Side-chain swaps in a minibinder against a Bacteroidota dephospho-CoA kinase

The starting design was a helical minibinder of 89 residues, modelled against dephospho-CoA kinase from Bacteroidota. All structures and outcomes described here were computed, and remain predictions untested by experiment.

Target sequence: MIVLGITGTLGAGKGTIVAYLKEQYHFKHYSVRAYLTAVIEARGLPVNRDSMVLVANELRAKYAPSFIVDELYEKAAKEGHPCIIESIRTPGEVESLRAKKSFRLLAVDAQAEIRYHRIVGRNSATDHVSYEEFIANEQREMNAVDPHKQNLSKCMEMADYHLDNSENLEHLYAQVETLIKKILP

Starting binder sequence: DEISEEQREALEDLIEIAEEVLFDDEDAFELLAEEAREVLESGSLEKFKKLRSLLGFYILRLEEEGEDSSEFKEHFAKLNKFIEEIKSR

Computed backbone of the complex, before any changes:
Amino acid sequence: MIVLGITGTLGAGKGTIVAYLKEQYHFKHYSVRAYLTAVIEARGLPVNRDSMVLVANELRAKYAPSFIVDELYEKAAKEGHPCIIESIRTPGEVESLRAKKSFRLLAVDAQAEIRYHRIVGRNSATDHVSYEEFIANEQREMNAVDPHKQNLSKCMEMADYHLDNSENLEHLYAQVETLIKKILP
Amino acid sequence: DEISEEQREALEDLIEIAEEVLFDDEDAFELLAEEAREVLESGSLEKFKKLRSLLGFYILRLEEEGEDSSEFKEHFAKLNKFIEEIKSR
Repeated sequence: MIVLGITGTLGAGKGTIVAYLKEQYHFKHYSVRAYLTAVIEARGLPVNRDSMVLVANELRAKYAPSFIVDELYEKAAKEGHPCIIESIRTPGEVESLRAKKSFRLLAVDAQAEIRYHRIVGRNSATDHVSYEEFIANEQREMNAVDPHKQNLSKCMEMADYHLDNSENLEHLYAQVETLIKKILP
Repeated sequence: DEISEEQREALEDLIEIAEEVLFDDEDAFELLAEEAREVLESGSLEKFKKLRSLLGFYILRLEEEGEDSSEFKEHFAKLNKFIEEIKSR
């Protein structure tokens, strides 16, 4: 049994890799958000940011900062299927999962111009964020020592495997296939 | 320039939301909170536009990660309203 974590820059294609692994190799998909949603619903509370913070902080304080991803790992280990744990956000979570058997972290990145064009292809807030604004804001995070950017950079440095999604899907999938040969029996 | 009471309340609420820790101390959007504080100090159209741009960037990040962005989207709408009001002066 193998447990994959996936991290990467905005627009790099984490979802594409998850979908590929689920479809071609039947990986199970676990997420921190889905876990917290289930806990919140079981308590009869509405699901929103406030309840997410309340439950996450309660669990972290009662047990450990990495508790939620540790629980996802234990669920995956009990089921025994190859799986993906989504929403790993901090180096501490990576360290906890790495201390367990069979965990591997993937990092995916791509050129900023390519990442931006992928985001613009969605219907959401793309009309309100220009390429120049996207780059300026990404640079401000890098220069302002934004904690979110620091965590991402550190997690990507900790990754066992690095994938480049600056080209086409065929190129990305070839990298995934090479990786799968290394990690599956 | 002069911040209306409505603008002040919206900016203070955005700062609170941006500084709220979700999973670890490192989830806070410190840069967003800092930019919102600069708008409270100056109230200039340019600062409102910069804040809107940064907020839009964080909304895209939250959506890419599958996270709840609804409160930030509400503030994005308020910033658009304030910017249009300032432009009409």

The binder lay with its third helix across the target, placing Ser53, Phe57, Leu60, Arg61 and Glu64 against target residues that included Leu10, Ile119 and the helix spanning Glu133 to Glu141. Its second helix met target Arg140, and the loop after its first helix rested near target Val53. Each variant was made from, and compared with, the best design so far, termed the baseline.

The first variant combined p.Leu31Met and p.Arg61His. Binder Leu31 had packed against target Arg140, while Arg61 had touched target Leu10 and formed a salt bridge with Glu141. The pair was predicted to leave the binder holding the target less tightly. No reliable pose emerged. A shorter, mostly neutral histidine would struggle to keep the salt bridge, but neither swap was tested alone.

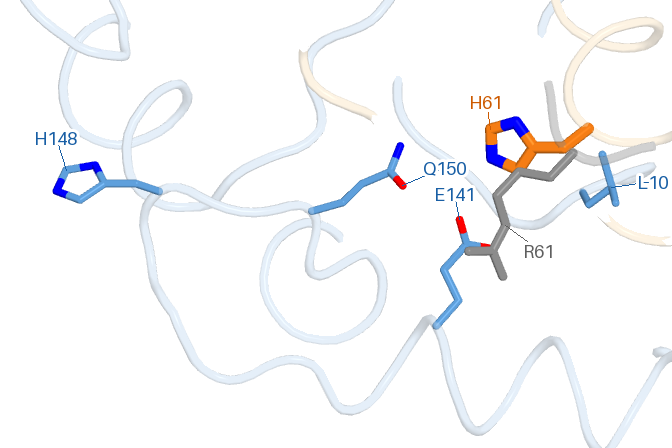
The p.Arg61His swap near target Leu10 and Glu141, with the old side chain gray, the new one orange and target residues blue. Each close-up shows one of several predicted models, with close polar atoms joined by dashes; only those that persist from model to model count as bonds in the text.

The swap p.Phe23Tyr added a hydroxyl to a loop residue that had packed against target Val32 and Ala56 and made a backbone hydrogen bond to Arg60. This variant was predicted to engage the target about as strongly as the baseline. Tyrosine lay against target Val32, Arg60 and Arg89, suggesting that either aromatic ring could serve.

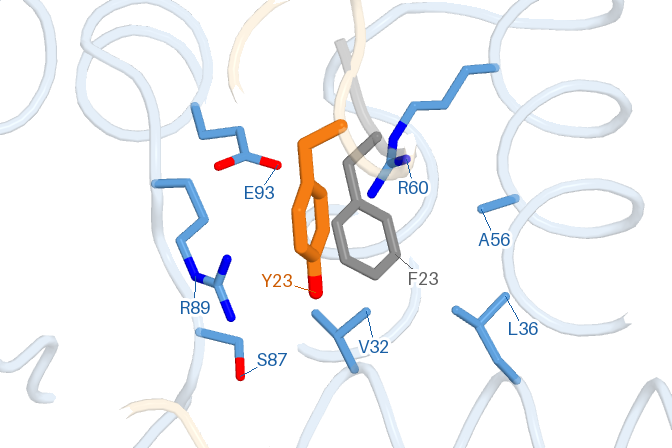
The p.Phe23Tyr swap among target Val32, Ala56, Arg60 and Arg89.

In p.Ser53Arg, the serine replaced had touched target Glu133 and hydrogen-bonded to Asn137 through both backbone and side chain. The computed effect on binding was a large reduction, and the binder could not be placed with confidence. Despite the nearby acid, arginine was probably too bulky for such a close approach.

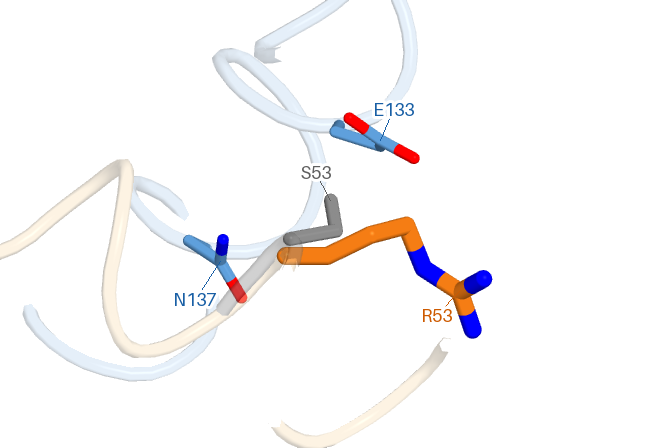
The p.Ser53Arg swap beside target Glu133 and Asn137.

The swap p.Phe57Val removed a ring that had nestled among target Leu10, Phe134, Asn137 and Glu138. In the model, this made the binder less sticky toward the target. The pose became uncertain, presumably because valine, although hydrophobic, was too short to fill the space.

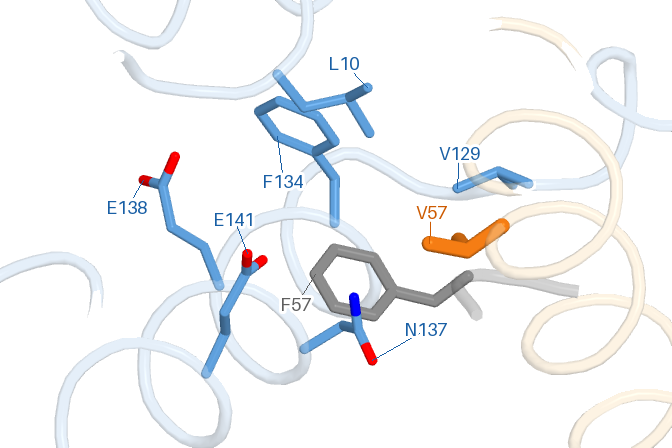
The p.Phe57Val swap amid target Leu10, Phe134, Asn137 and Glu138.

With p.Leu22Lys, a charged residue replaced a loop leucine that had leaned on target Met52 and Val53. The binder was expected to hold the target about as tightly as before. That packing gave way to a backbone hydrogen bond with target Asn57, implying that the leucine side chain was dispensable.

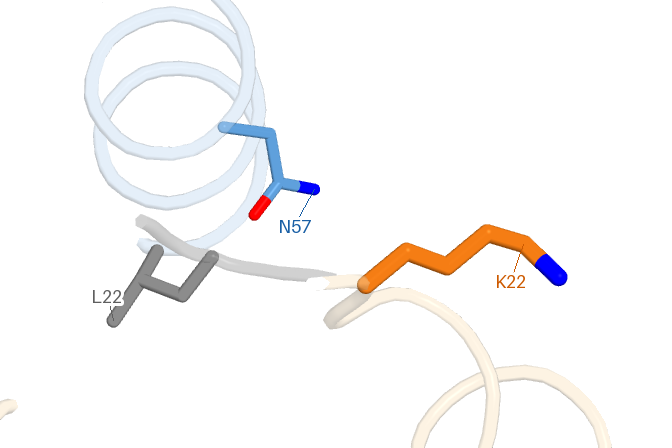
The p.Leu22Lys swap near target Asn57, with the old binder laid onto the new pose.

The swap p.Glu71Asp shortened an acid that had sat near the like charge of target Asp50. Predicted engagement matched that of the baseline. Aspartate made no persistent target contact, so any repulsion it relieved had probably been minor.

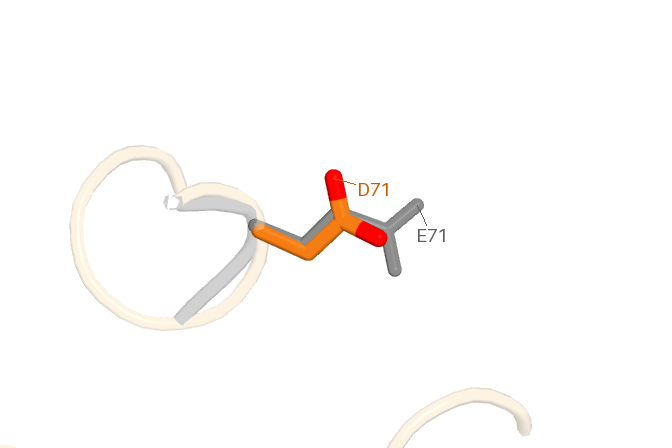
The p.Glu71Asp swap, with the old binder laid onto the new pose and no target residue close enough to draw.

Another variant paired p.Asp27Val with p.Phe76Tyr. Binder Asp27 had lacked a stable target contact, and Phe76 had rested on target His128. The computed effect on binding was an improvement, and this variant became the baseline. Val27 packed against target Lys149, while Tyr76 reached Thr126 as well as His128. Either added contact could have helped, and their shares could not be separated.

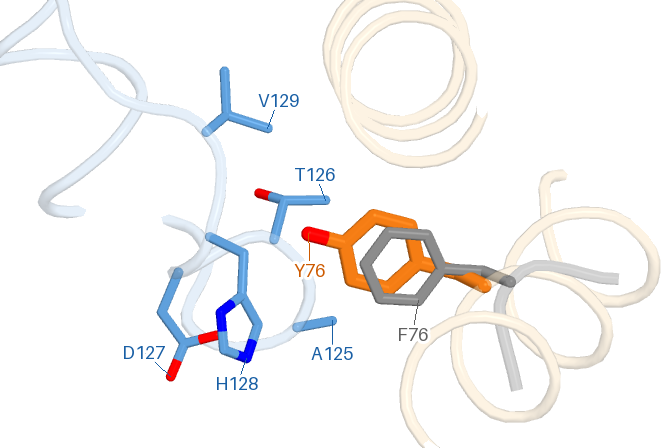
The p.Phe76Tyr swap beside the target loop containing Thr126 and His128.

The swap p.Phe57Tyr enlarged the ring held among target Leu10, Phe134, Asn137 and Glu138. The modelled binder was neither more nor less sticky, and phenylalanine was retained. Tyrosine preserved the packing and hydrogen-bonded to target Glu141. The cost of desolvating its hydroxyl, or a new approach of binder Lys50 to the like-charged target Arg140, may have offset that bond.

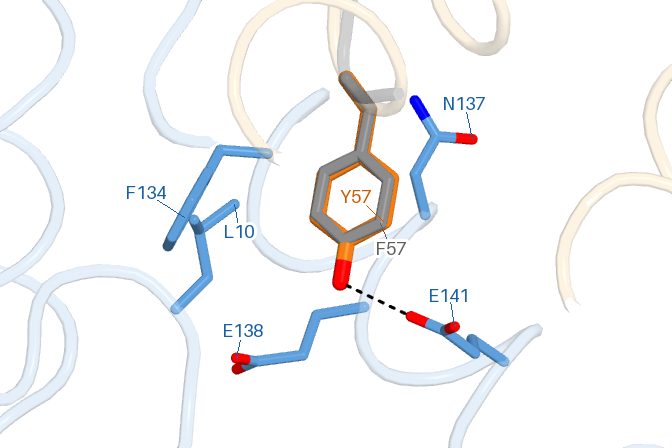
The p.Phe57Tyr swap with target Leu10, Phe134, Asn137, Glu138 and Glu141.

In p.Leu31Arg, arginine replaced the leucine that had packed against target Arg140. This was predicted to weaken the binder's hold. The swap brought positive charges together, and the salt bridge from binder Glu35 to target Arg140 vanished, as did contacts with target Lys149. Repulsion plausibly outweighed the packing gained elsewhere.

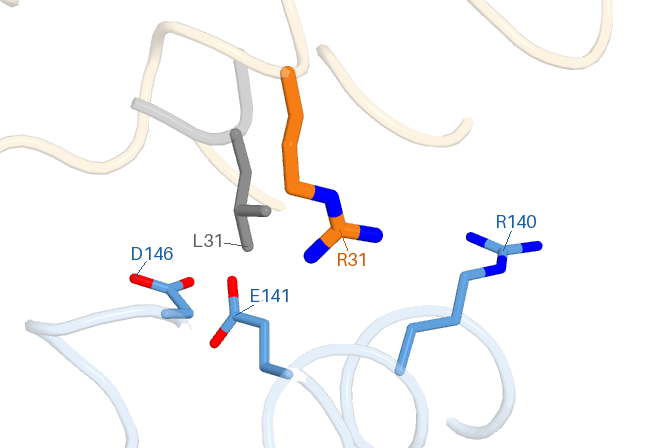
The p.Leu31Arg swap near target Arg140, Glu141 and Asp146.

The swap p.Phe57Lys put a flexible, charged chain in place of the ring contacting target Leu10, Phe134, Asn137 and Glu138. The variant was predicted to engage the target far less strongly than the baseline. It had no dependable pose. Lysine probably lost the broad packing surface while bringing charge into a partly nonpolar site.

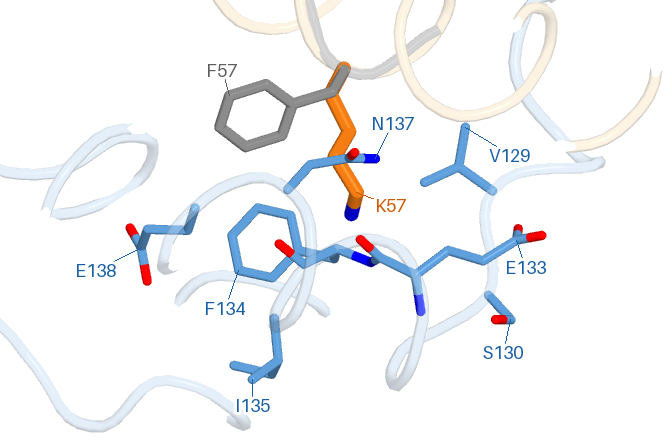
The p.Phe57Lys swap near target Phe134, Asn137 and Glu138, with the variant laid onto the earlier design's pose.

With p.Glu65Asp, the binder's salt-bridge partner for target Arg89 was shortened. The predicted effect on binding was neutral. Aspartate kept the bridge, suggesting that either length of acid could reach the flexible arginine.

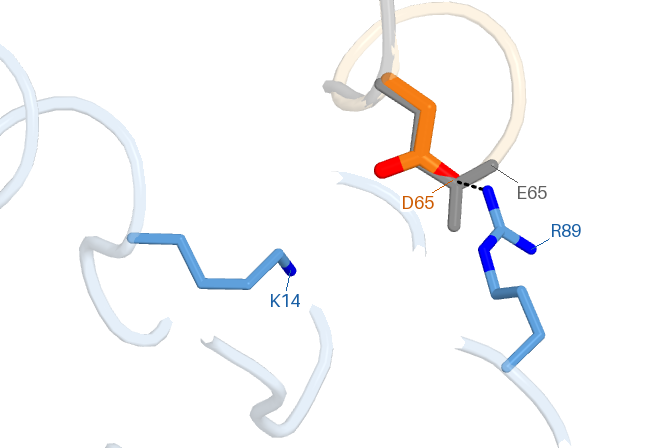
The p.Glu65Asp swap near target Lys14 and Arg89.

The swap p.Val27Glu introduced an acid where valine had packed against target Lys149. It rendered the modelled binder less sticky. Glutamate lay against target Pro147 instead of pairing with the lysine, and salt bridges from binder Glu30 to target Lys149 and binder Glu64 to target Lys14 were lost. A compact nonpolar residue appeared to suit this position better.

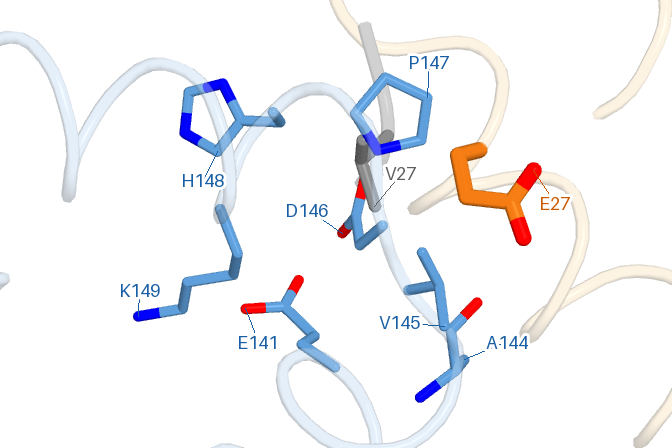
The p.Val27Glu swap beside target Pro147, His148 and Lys149.

The swaps p.Phe57His and p.Glu67Phe were made together. Binder Phe57 had packed against target Leu10, Phe134, Asn137 and Glu138, and Glu67 had formed salt bridges with target Arg33 and Arg89. The resulting binder was predicted to hold the target less tightly. His57 hydrogen-bonded to target Glu141 but no longer reached Leu10, while Phe67 packed against Arg33 without the salt bridges. Either loss could have been responsible.

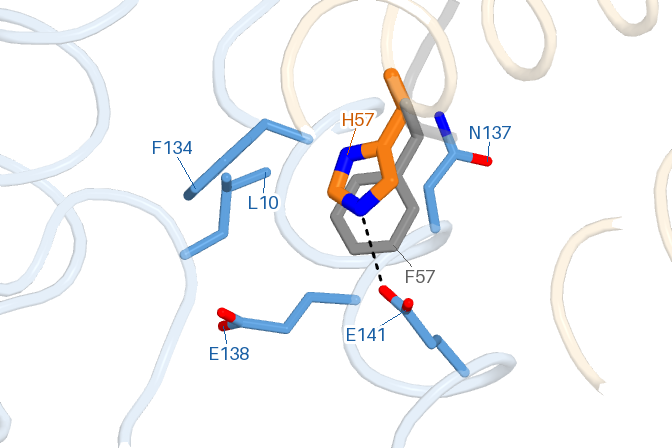
The p.Phe57His swap among target Leu10, Phe134, Asn137, Glu138 and Glu141.

The swap p.Glu35Asp shortened the acid paired with target Arg140. This variant was predicted to engage the target more strongly and became the baseline. The salt bridge persisted, and binder Phe23 gained packing against target Met52 and Val53, although other contacts, including that of binder Val27 with target Lys149, lapsed. A less flexible acid may have paired more economically, but the contacts did not clearly explain the gain.

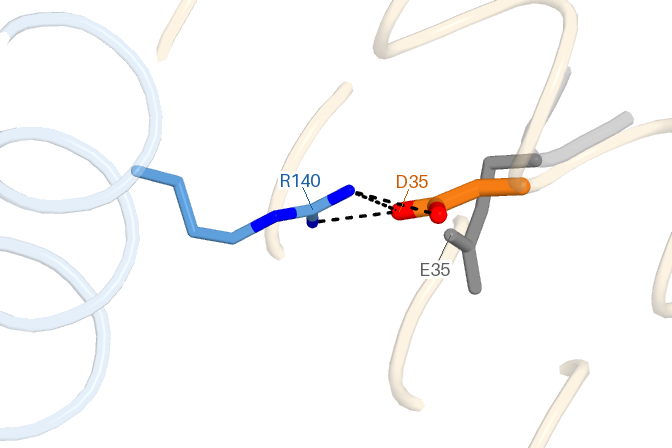
The p.Glu35Asp swap beside target Arg140.

In p.Leu60Met, an unbranched chain replaced a leucine that had touched target Ile119, Asn123 and Val129. The computed effect was an improvement in binding, and the swap was carried forward. Methionine kept the contacts with target Ile119 and Val129. Elsewhere, binder Val27 again met target Lys149, and binder Glu64 regained its bridge to target Lys14. The more pliable side chain may have let the helix settle better.

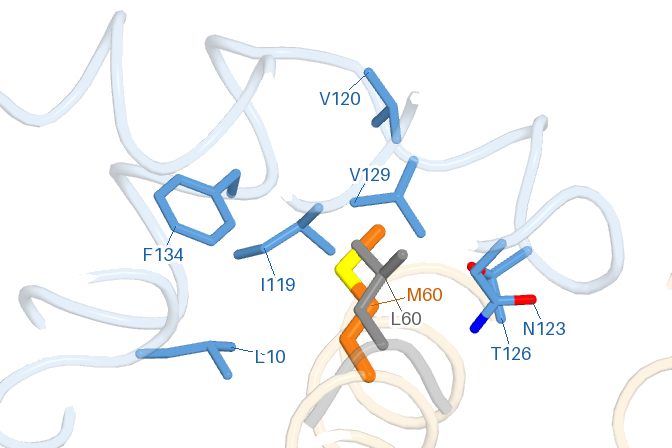
The p.Leu60Met swap among target Ile119, Asn123 and Val129.

A further variant combined p.Phe23Glu and p.Arg61Leu. In this baseline, binder Phe23 had packed against target Asn57, Arg60 and Ala61, while Arg61 had touched target Leu10 and paired with Glu141. The modelled binder became much less sticky. Glu23 only grazed target Val53, and Leu61 kept the Leu10 contact but could form no salt bridge, so separate parts of the interface were probably weakened at once.

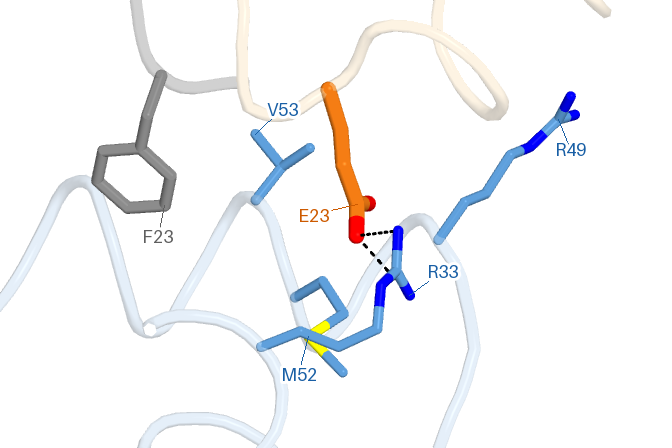
The p.Phe23Glu swap near target Arg49, Met52 and Val53, with the old binder laid onto the new pose.

The swap p.Phe23Glu was also made alone, removing the same ring from target Asn57, Arg60 and Ala61. It was expected to loosen binding, though less severely than the pair. Glutamate merely brushed target Val53 and Asn57, consistent with a need for aromatic bulk here. The comparison suggested that p.Arg61Leu had added a penalty of its own.

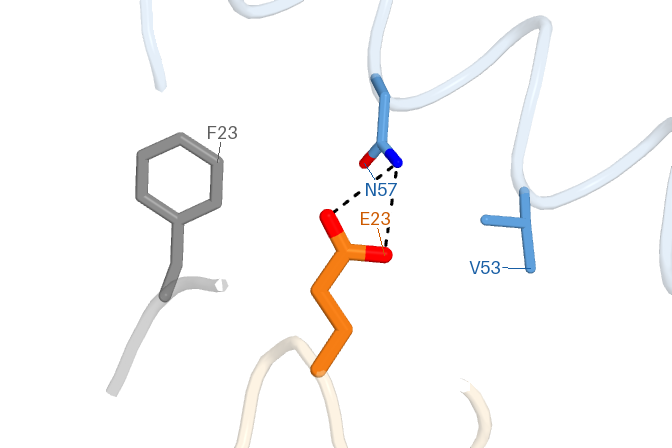
The p.Phe23Glu swap near target Val53 and Asn57, with the old binder laid onto the new pose.

The swap p.Asn80Val changed a residue that had scarcely reached target His128. Predicted engagement was about equal to that of the baseline, which was retained. Valine remained just as marginal, and the position was probably too peripheral to matter much.

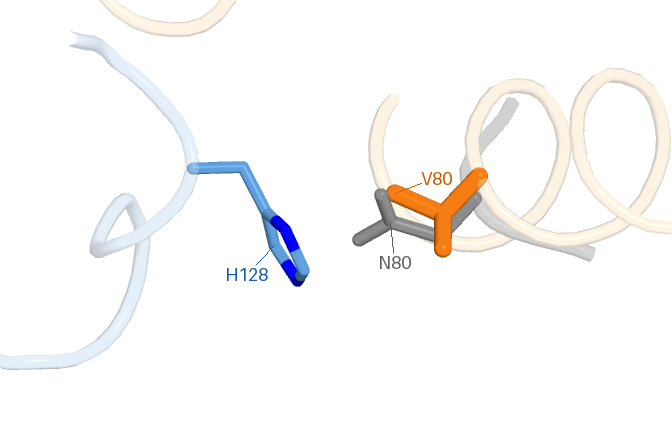
The p.Asn80Val swap near target His128.

The best design overall carried p.Asp27Val, p.Glu35Asp, p.Leu60Met and p.Phe76Tyr. It was predicted to bind far better than the starting design, with a confidently modelled interface.

Final binder sequence: DEISEEQREALEDLIEIAEEVLFDDEVAFELLAEDAREVLESGSLEKFKKLRSLLGFYIMRLEEEGEDSSEFKEHYAKLNKFIEEIKSR

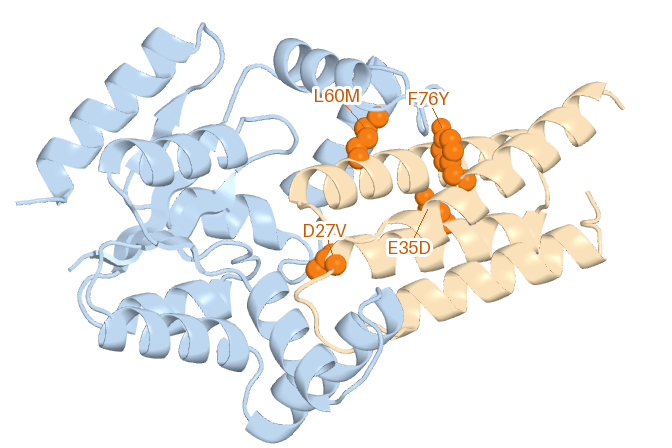
The whole final complex, with the target pale blue, the binder pale orange and side chains differing from the start as orange spheres.

Taken together, the predictions favored a binder anchored by its third helix. They preferred phenylalanine or tyrosine at binder position 57 against target Leu10 and Phe134, a small serine at 53 beside target Asn137, methionine at 60 against target Ile119 and Val129, and arginine at 61 opposite target Glu141. Around this core, they favored an aromatic ring at binder position 23, valine at 27 by target Lys149, and leucine at 31 with aspartate at 35 against target Arg140. Tyr76 lay along the target's His128 loop, although its benefit was never isolated. Binder acids at 64, 65 and 67 complemented target Lys14, Arg122 and Arg89, while positions 22, 71 and 80 tolerated the swaps tried. The changes to avoid, according to the predictions, were arginine at binder position 53 or 31, valine or lysine at 57, glutamate at 23 or 27, and probably loss of the positive charge at 61.